The target was a glycosyltransferase family A protein from Ligilactobacillus salivarius.

Target sequence: MEGKISVIVLAHGDEKELIRCVDRILNQNYKDYELVVVSTYRNLELEEKANNNDLMTLYVRDVDKLEELRAYALNKADGDRVLFVEPNDFLIDE

Starting nanobody, numbered sequentially along the chain: QVQLVESGGGLVQAGGSLRLSCAASGRTFDIEVMGWFRQAPGKERESVAAIVLGSGRTHYADSVKGRFTISRDNSKNTVYLQMNSLKPEDTAVYYCAASDSASRRRIELYQYWGQGTQVTVSS

Folding the sequences together gives this model.
Amino acid sequence: MEGKISVIVLAHGDEKELIRCVDRILNQNYKDYELVVVSTYRNLELEEKANNNDLMTLYVRDVDKLEELRAYALNKADGDRVLFVEPNDFLIDE
Amino acid sequence: QVQLVESGGGLVQAGGSLRLSCAASGRTFDIEVMGWFRQAPGKERESVAAIVLGSGRTHYADSVKGRFTISRDNSKNTVYLQMNSLKPEDTAVYYCAASDSASRRRIELYQYWGQGTQVTVSS
């Protein structure tokens, strides 16, 4: 299978769940992906994570509708395939 | 559309100071980060400093830490680079750049670029 995977996380809910989700994705052993996070709120920890992890790109957008966040994220994703991950989903390590 | 205009470059003796300014105009609401990059003759363009406009978080290249300071004005449409203790190695064209992402260091995420201003530091 050729192509890069864009992992997209849309955040308009609980910050703790978002941070945990982001950490689990960034801790994956597989590194041939990009992580696109689009958040409706400003979070300094997320800003530092994005700055410290070249796989992660963070956008902050003040919009009310999840569909608008989804469309925005799809426009920003560079991968050949897209995977949406919900912040309250538990990713299996590895 | 975002336009970036640099000013403040020039010729200065080693040990001196310069202050660069970059004014952003146009549709600036989406701009999250502004920063400075530089390119010396025969070298690749490199990050110098950047600031997240909303939070004020900064980043500096190791080669300029302690000597350069990036700041923003209250409107967040203008950023400044105060360059102190200048060295001949700081000679370069300095470019202002802007990004709609929160990443400060990744040159490929900067969408808008100024025309550059020459800084020359003589021995």

All structures and effects described here came from computation, and none was measured by experiment.

## Step 1: Positions 52, 102 and 104

Val52 to Asn in CDR2, with Ala102 to Leu and Arg104 to Leu in CDR3, moved predicted binding upward, and this variant became the baseline. Val52 had only grazed the target, whereas Asn52 hydrogen-bonded to its Glu47. Leu102 kept alanine's backbone hydrogen bond and packing with the target's Leu58, and also reached Glu47, Tyr59, Val60 and Asn51. Leu104 gave up arginine's salt bridge to the target's Glu48 but still held Asn51. Greater burial at 102 plausibly helped, although the substitutions were not tested separately.

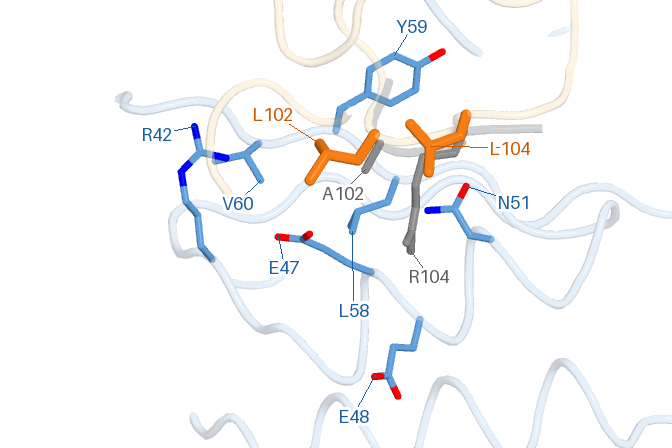
Ala102 to Leu and Arg104 to Leu near the target's Glu47, Asn51 and Leu58, with old side chains gray, new ones orange and target residues blue. These views use one predicted model apiece and draw its polar contacts as dashes; the discussion ignores those that don't recur across predictions.

## Step 2: Position 109

Leu109 to Ile, in CDR3, registered a large drop in predicted affinity. Both isomers packed against the target's Thr57, but the binder's Asn52 and Leu102 lost their hydrogen bonds to Glu47 and Asn51, while its Ser101 gained one to Leu58. These shifts did not readily explain so large a loss.

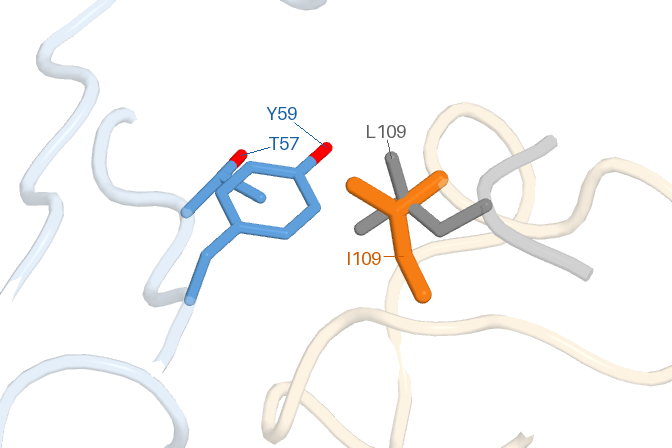
Leu109 to Ile beside the target's Thr57 and Tyr59.

## Step 3: Position 109

The sequence containing Leu109 to Tyr was predicted to bind far more loosely than the baseline. Leucine had rested on the target's Thr57, but with tyrosine the complex could not be placed reliably. Since isoleucine also fared badly, the site may have required leucine's particular shape.

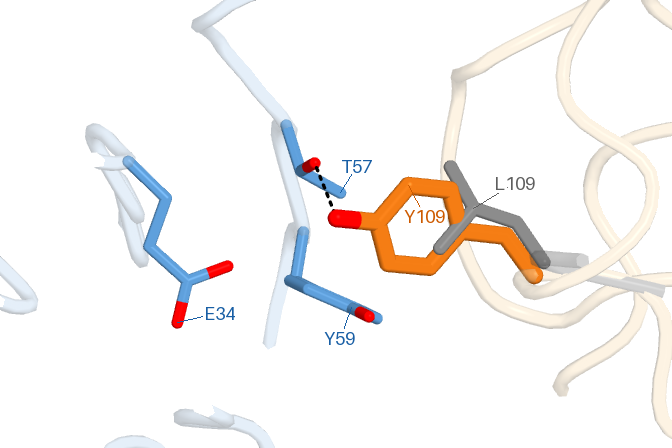
Leu109 to Tyr near the target's Glu34, Thr57 and Tyr59.

## Step 4: Positions 57 and 101

Arg57 to Gln in CDR2, with Ser101 to Ala in CDR3, probably cost affinity according to the prediction. Arginine had packed against the target's Glu48, whereas the shorter glutamine merely brushed Glu47 and Asn51. Ala101 still lay against the target's Tyr59, but the neighbouring Leu102 lost its hydrogen bond to Asn51. Either substitution could have been responsible.

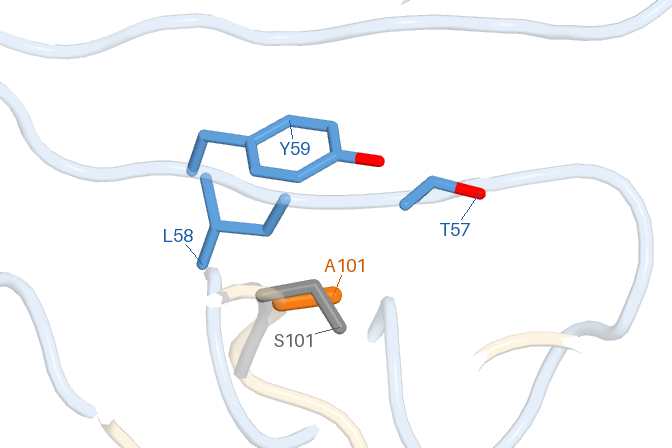
Ser101 to Ala beside the target's Thr57, Leu58 and Tyr59.

## Step 5: Positions 32 and 101

Following Glu32 to Trp in CDR1 and Ser101 to Leu, the complex showed severely impaired binding in the model. No dependable pose emerged. Tryptophan could not replace the salt bridge from Glu32 to the target's Arg42, and leucine may have been too bulky where serine had met Tyr59.

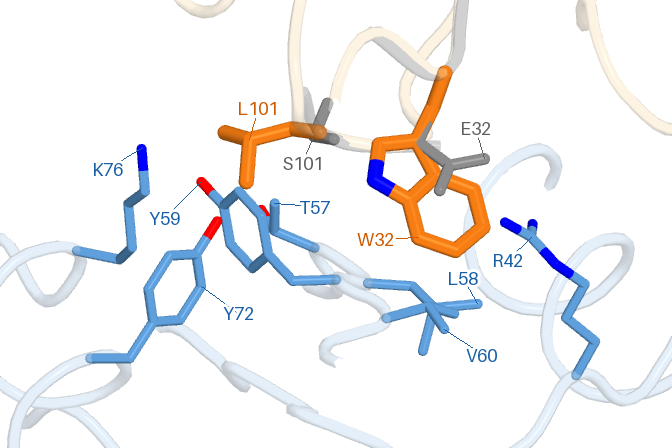
Glu32 to Trp and Ser101 to Leu, laid onto the earlier pose, with the target's Arg42 and Tyr59.

## Step 6: Positions 30, 100 and 106

Asp30 to Gln in CDR1, with Asp100 to Ile and Arg106 to Tyr in CDR3, yielded a much looser predicted binder. Its placement was uncertain. In the baseline, Asp30 had paired with the target's Arg61, Asp100 with Lys76 and Tyr72, and Arg106 had hydrogen-bonded to Thr57 and the backbone of Asp54 and Met56. Removing these charged anchors together probably cost too much polar recognition.

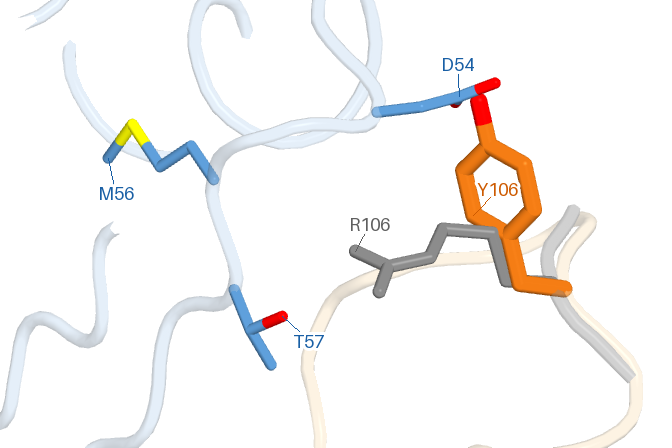
Arg106 to Tyr, laid onto the earlier pose, with the target's Asp54, Met56 and Thr57.

## Step 7: Position 101

Ser101 to Met sent predicted binding sharply downward. The serine had packed on the target's Tyr59, and this substitution alone left the model without a convincing arrangement. Room beside the target's strand was probably too limited even for a flexible long side chain.

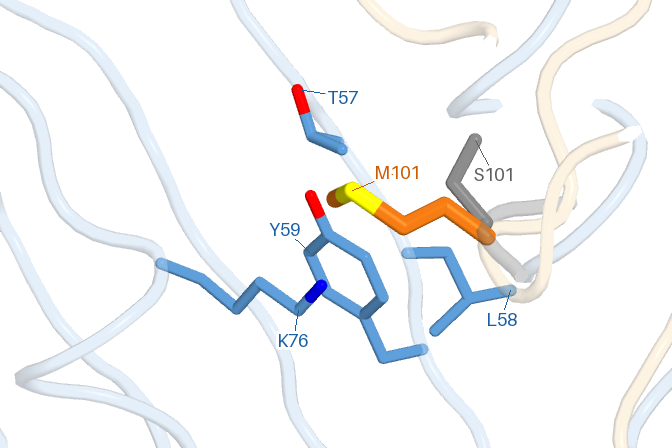
Ser101 to Met, laid onto the earlier pose, with the target's Leu58, Tyr59 and Lys76.

## Step 8: Positions 101, 103 and 105

Ser101 to Gln, Ser103 to Asn and Arg105 to Gly, all in CDR3, were flagged by a steep fall in computed affinity. The binder found no settled position. Both serines, lying near the target's Tyr59 and Thr57 respectively, were enlarged, and glycine removed Arg105's salt bridge to Asp54. Crowding, lost charge or a floppier loop could each have contributed.

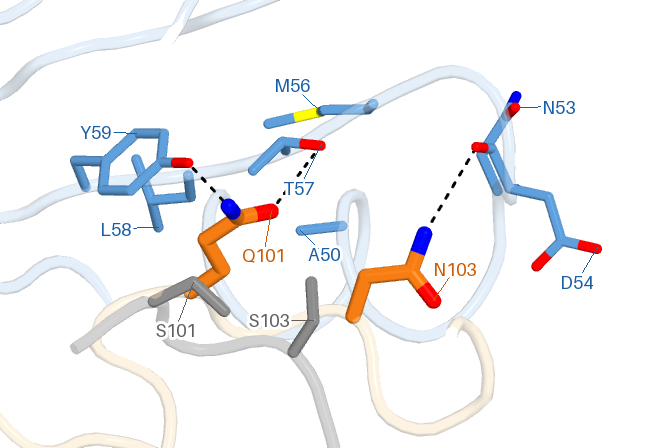
Ser101 to Gln and Ser103 to Asn along the target's Met56, Thr57, Leu58 and Tyr59.

## Step 9: Positions 32, 100 and 101

The sequence carrying Glu32 to Lys, Asp100 to Pro and Ser101 to Thr was expected to bind much more weakly. It gave no trustworthy pose. Lysine put a positive charge where glutamate had paired with the target's Arg42, while proline removed the partner of Lys76 and constrained the loop. Threonine's own effect could not be separated from these.

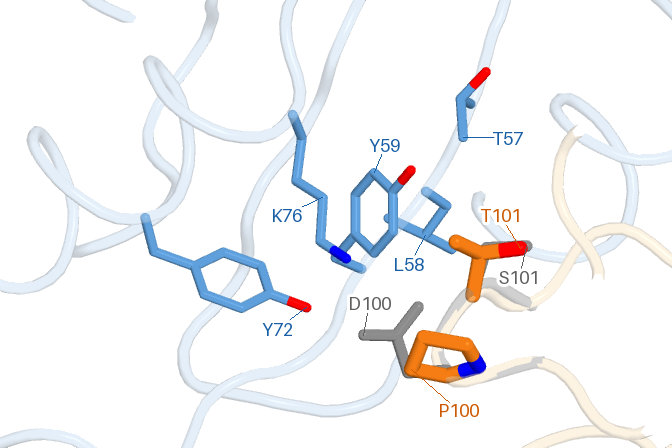
Asp100 to Pro and Ser101 to Thr, laid onto the earlier pose, with the target's Tyr59, Tyr72 and Lys76.

## Step 10: Positions 52, 57 and 106

Asn52 to Thr, Arg57 to Gly and Arg106 to Leu read as a large loss of predicted affinity. Thr52 scarcely reached the target's Glu47, although the binder's Ser55 took up a hydrogen bond there, and Gly57 abandoned Glu48. Leu106 still packed on the target's Asp54 but lacked arginine's hydrogen-bond donors, suggesting that packing alone served this polar loop poorly.

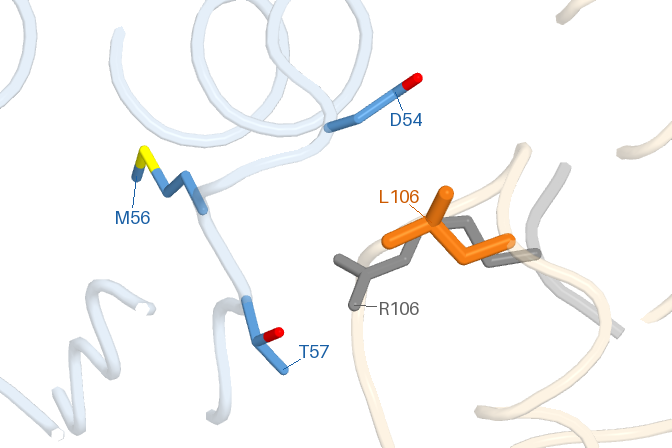
Arg106 to Leu beside the target's Asp54, Met56 and Thr57.

## Step 11: Positions 52, 101 and 103

After Asn52 to Ser, Ser101 to Lys and Ser103 to Ala, modelled binding was badly impaired. No reliable complex formed in the calculation. Serine shortened the side chain that had bonded to the target's Glu47, and Ser103 had made only glancing contact. Lysine beside the target's Tyr59 may have repeated the crowding suspected with methionine.

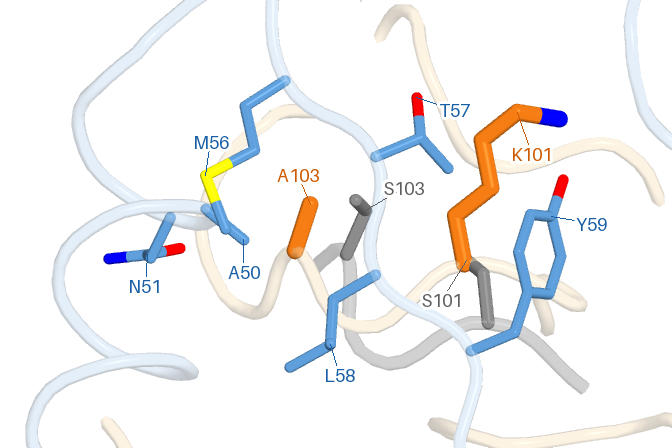
Ser101 to Lys and Ser103 to Ala near the target's Asn51, Thr57 and Tyr59.

## Step 12: Positions 52, 105 and 109

Asn52 to Asp, Arg105 to Glu and Leu109 to Thr produced a binder predicted to be far looser. Asp52 gained a salt bridge to the target's Arg42 but sat close to the like charge of Glu47. Glu105 lost arginine's bonds to Asp54 and the Asn51 backbone, and Thr109 hardly touched Thr57. Added negative charge probably suited these acidic parts of the target poorly.

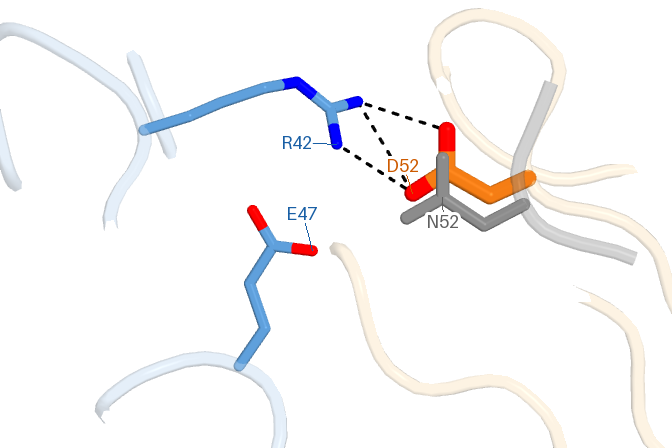
Asn52 to Asp with the target's Arg42 and Glu47.

## Step 13: Positions 106 and 109

With Arg106 to Val and Leu109 to Phe, predicted binding turned steeply downward. The pose was left unresolved. Valine could not supply arginine's hydrogen bonds around the target's Asp54 and Thr57, and phenylalanine, like tyrosine, may have fitted poorly in leucine's place.

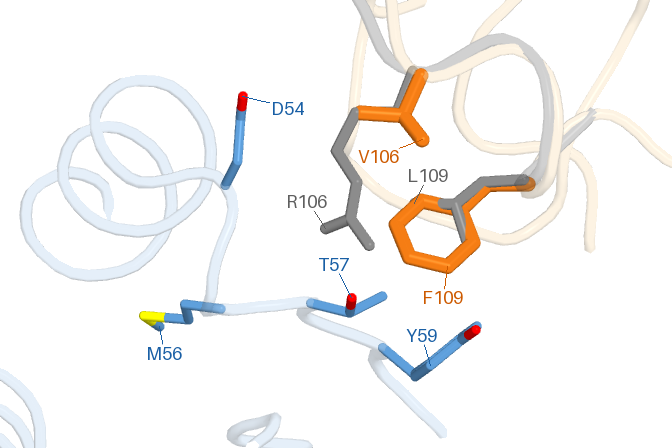
Arg106 to Val and Leu109 to Phe, laid onto the earlier pose, with the target's Asp54, Thr57 and Tyr59.

## Step 14: Positions 33 and 57

Val33 to Ser in CDR1, with Arg57 to Met, registered a rise in predicted affinity, and both entered the baseline. Neither residue at 33 made steady contact with the target. Met57 packed against both Glu47 and Glu48 of the target's helix, where arginine had packed only on Glu48, presumably using the glutamates' aliphatic stems.

The binder's Ser101 and Ser103 gained hydrogen bonds to the target's Leu58 backbone, and Ser55 replaced Asn52 as Glu47's partner. Asp100 lost its bond to Tyr72, and Arg106 its bond to the Asp54 backbone. Methionine offered the more visible explanation, but Ser33 could have acted indirectly.

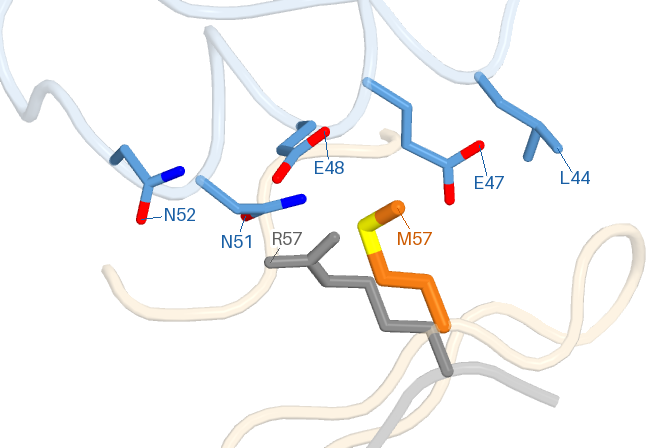
Arg57 to Met beside the target's Leu44, Glu47 and Glu48.

## Step 15: Positions 104, 105 and 106

The sequence containing Leu104 to Pro, Arg105 to Lys and Arg106 to Ala was predicted to bind far less tightly than the new baseline. It could not be docked with confidence. This stretch had gripped the target's Asn51, Asp54 and Thr57. Proline lacks a backbone NH, lysine offers fewer donors than arginine, and alanine has little reach, so each may have loosened that grip.

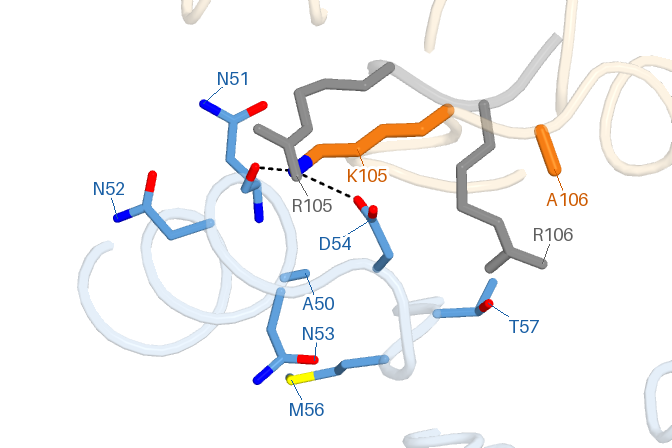
Arg105 to Lys and Arg106 to Ala near the target's Asn51, Asp54 and Thr57.

## Step 16: Position 102

Leu102 to Asn most likely meant a large loss of affinity, by the model's estimate. Asparagine kept the backbone pairing with the target's Leu58, packed on Leu58 and Val60, and added a hydrogen bond to the Val60 backbone. However, it lost contact with Glu47, Tyr59 and Asn51. The target's Arg61 also switched from the binder's Asp30 to Asp100. New polar bonds apparently could not repay the loss of leucine's broad hydrophobic packing.

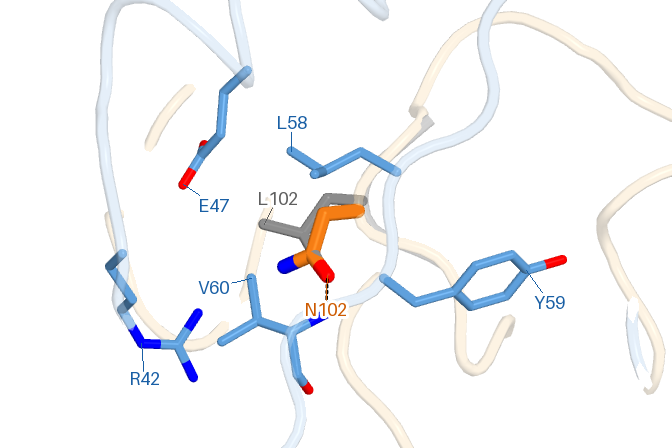
Leu102 to Asn among the target's Glu47, Leu58, Tyr59 and Val60.

## Step 17: Positions 102, 103 and 104

Following Leu102 to Asn, Ser103 to Ile and Leu104 to Phe, computed binding was greatly weakened. No credible pose remained. Asn102 had already been costly alone. Isoleucine also removed the serine hydroxyl beside the target's Leu58 backbone, and phenylalanine added bulk at Asn51, without rescuing the design.

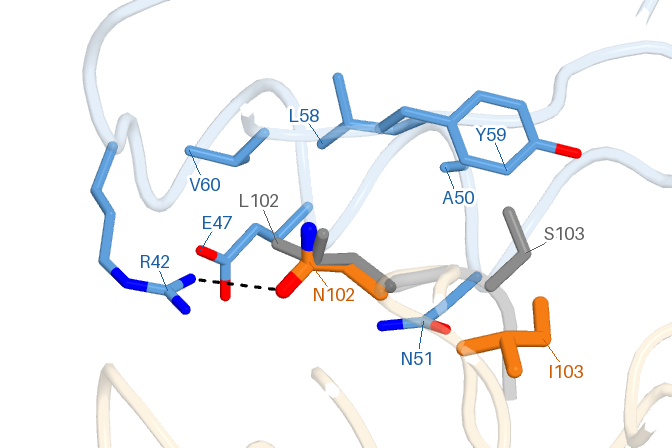
Leu102 to Asn and Ser103 to Ile near the target's Asn51, Leu58 and Val60.

## Step 18: Position 54

Gly54 to Phe, in CDR2, yielded a tighter predicted binder and was kept. Glycine had made no lasting contact, whereas the ring packed against the target's Arg42, a pairing that can bring cation–π attraction. The binder's Asn52 and Asp100 also regained their hydrogen bonds to Glu47 and Tyr72.

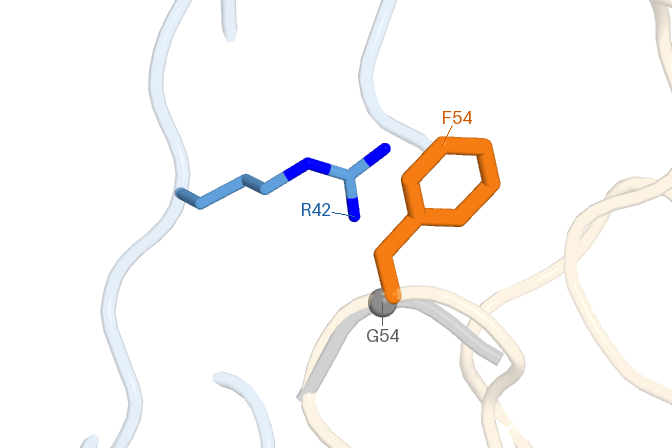
Gly54 to Phe beside the target's Arg42.

## The resulting design

The best design carried Val33 to Ser, Val52 to Asn, Gly54 to Phe, Arg57 to Met, Ala102 to Leu and Arg104 to Leu. Its interface was modelled with confidence, and its predicted binding far exceeded that of the starting nanobody.

Final sequence: QVQLVESGGGLVQAGGSLRLSCAASGRTFDIESMGWFRQAPGKERESVAAINLFSGMTHYADSVKGRFTISRDNSKNTVYLQMNSLKPEDTAVYYCAASDSLSLRRIELYQYWGQGTQVTVSS

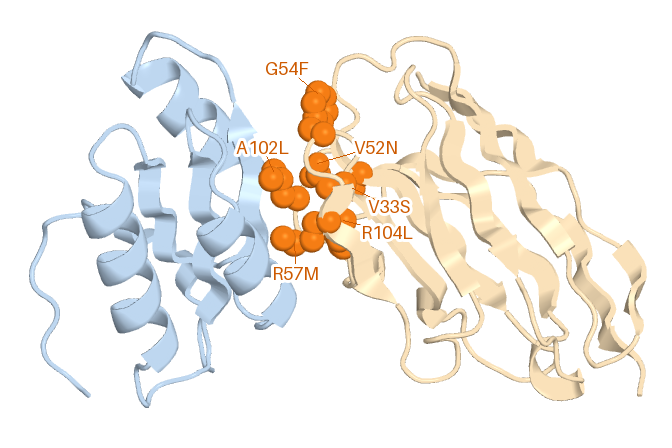
The whole final complex, with the target pale blue, the binder pale orange and the side chains that differ from the start as orange spheres.

## What the predictions favored

The predictions favored a CDR3 laid along the target's strand from Thr57 to Val60, with hydrophobic Leu102 at its centre, small serines on either side, Leu104 at Asn51 and Leu109 on Thr57. Complementary charges surrounded this core: the binder's Asp30, Glu32 and Asp100 met the target's Arg61, Arg42 and Lys76, while Arg105 and Arg106 held the loop around Asp54. In CDR2, they favored neutral hydrogen-bonding residues at 52 and 55 for Glu47, an aromatic ring at 54 for Arg42, and methionine at 57 against Glu47 and Glu48.

Single substitutions argued against a long side chain at 101, a polar one at 102, and isoleucine or tyrosine at 109. Removing or reversing the charges at 30, 32, 100, 105 and 106 also looked unfavorable, though that evidence came only from combined substitutions.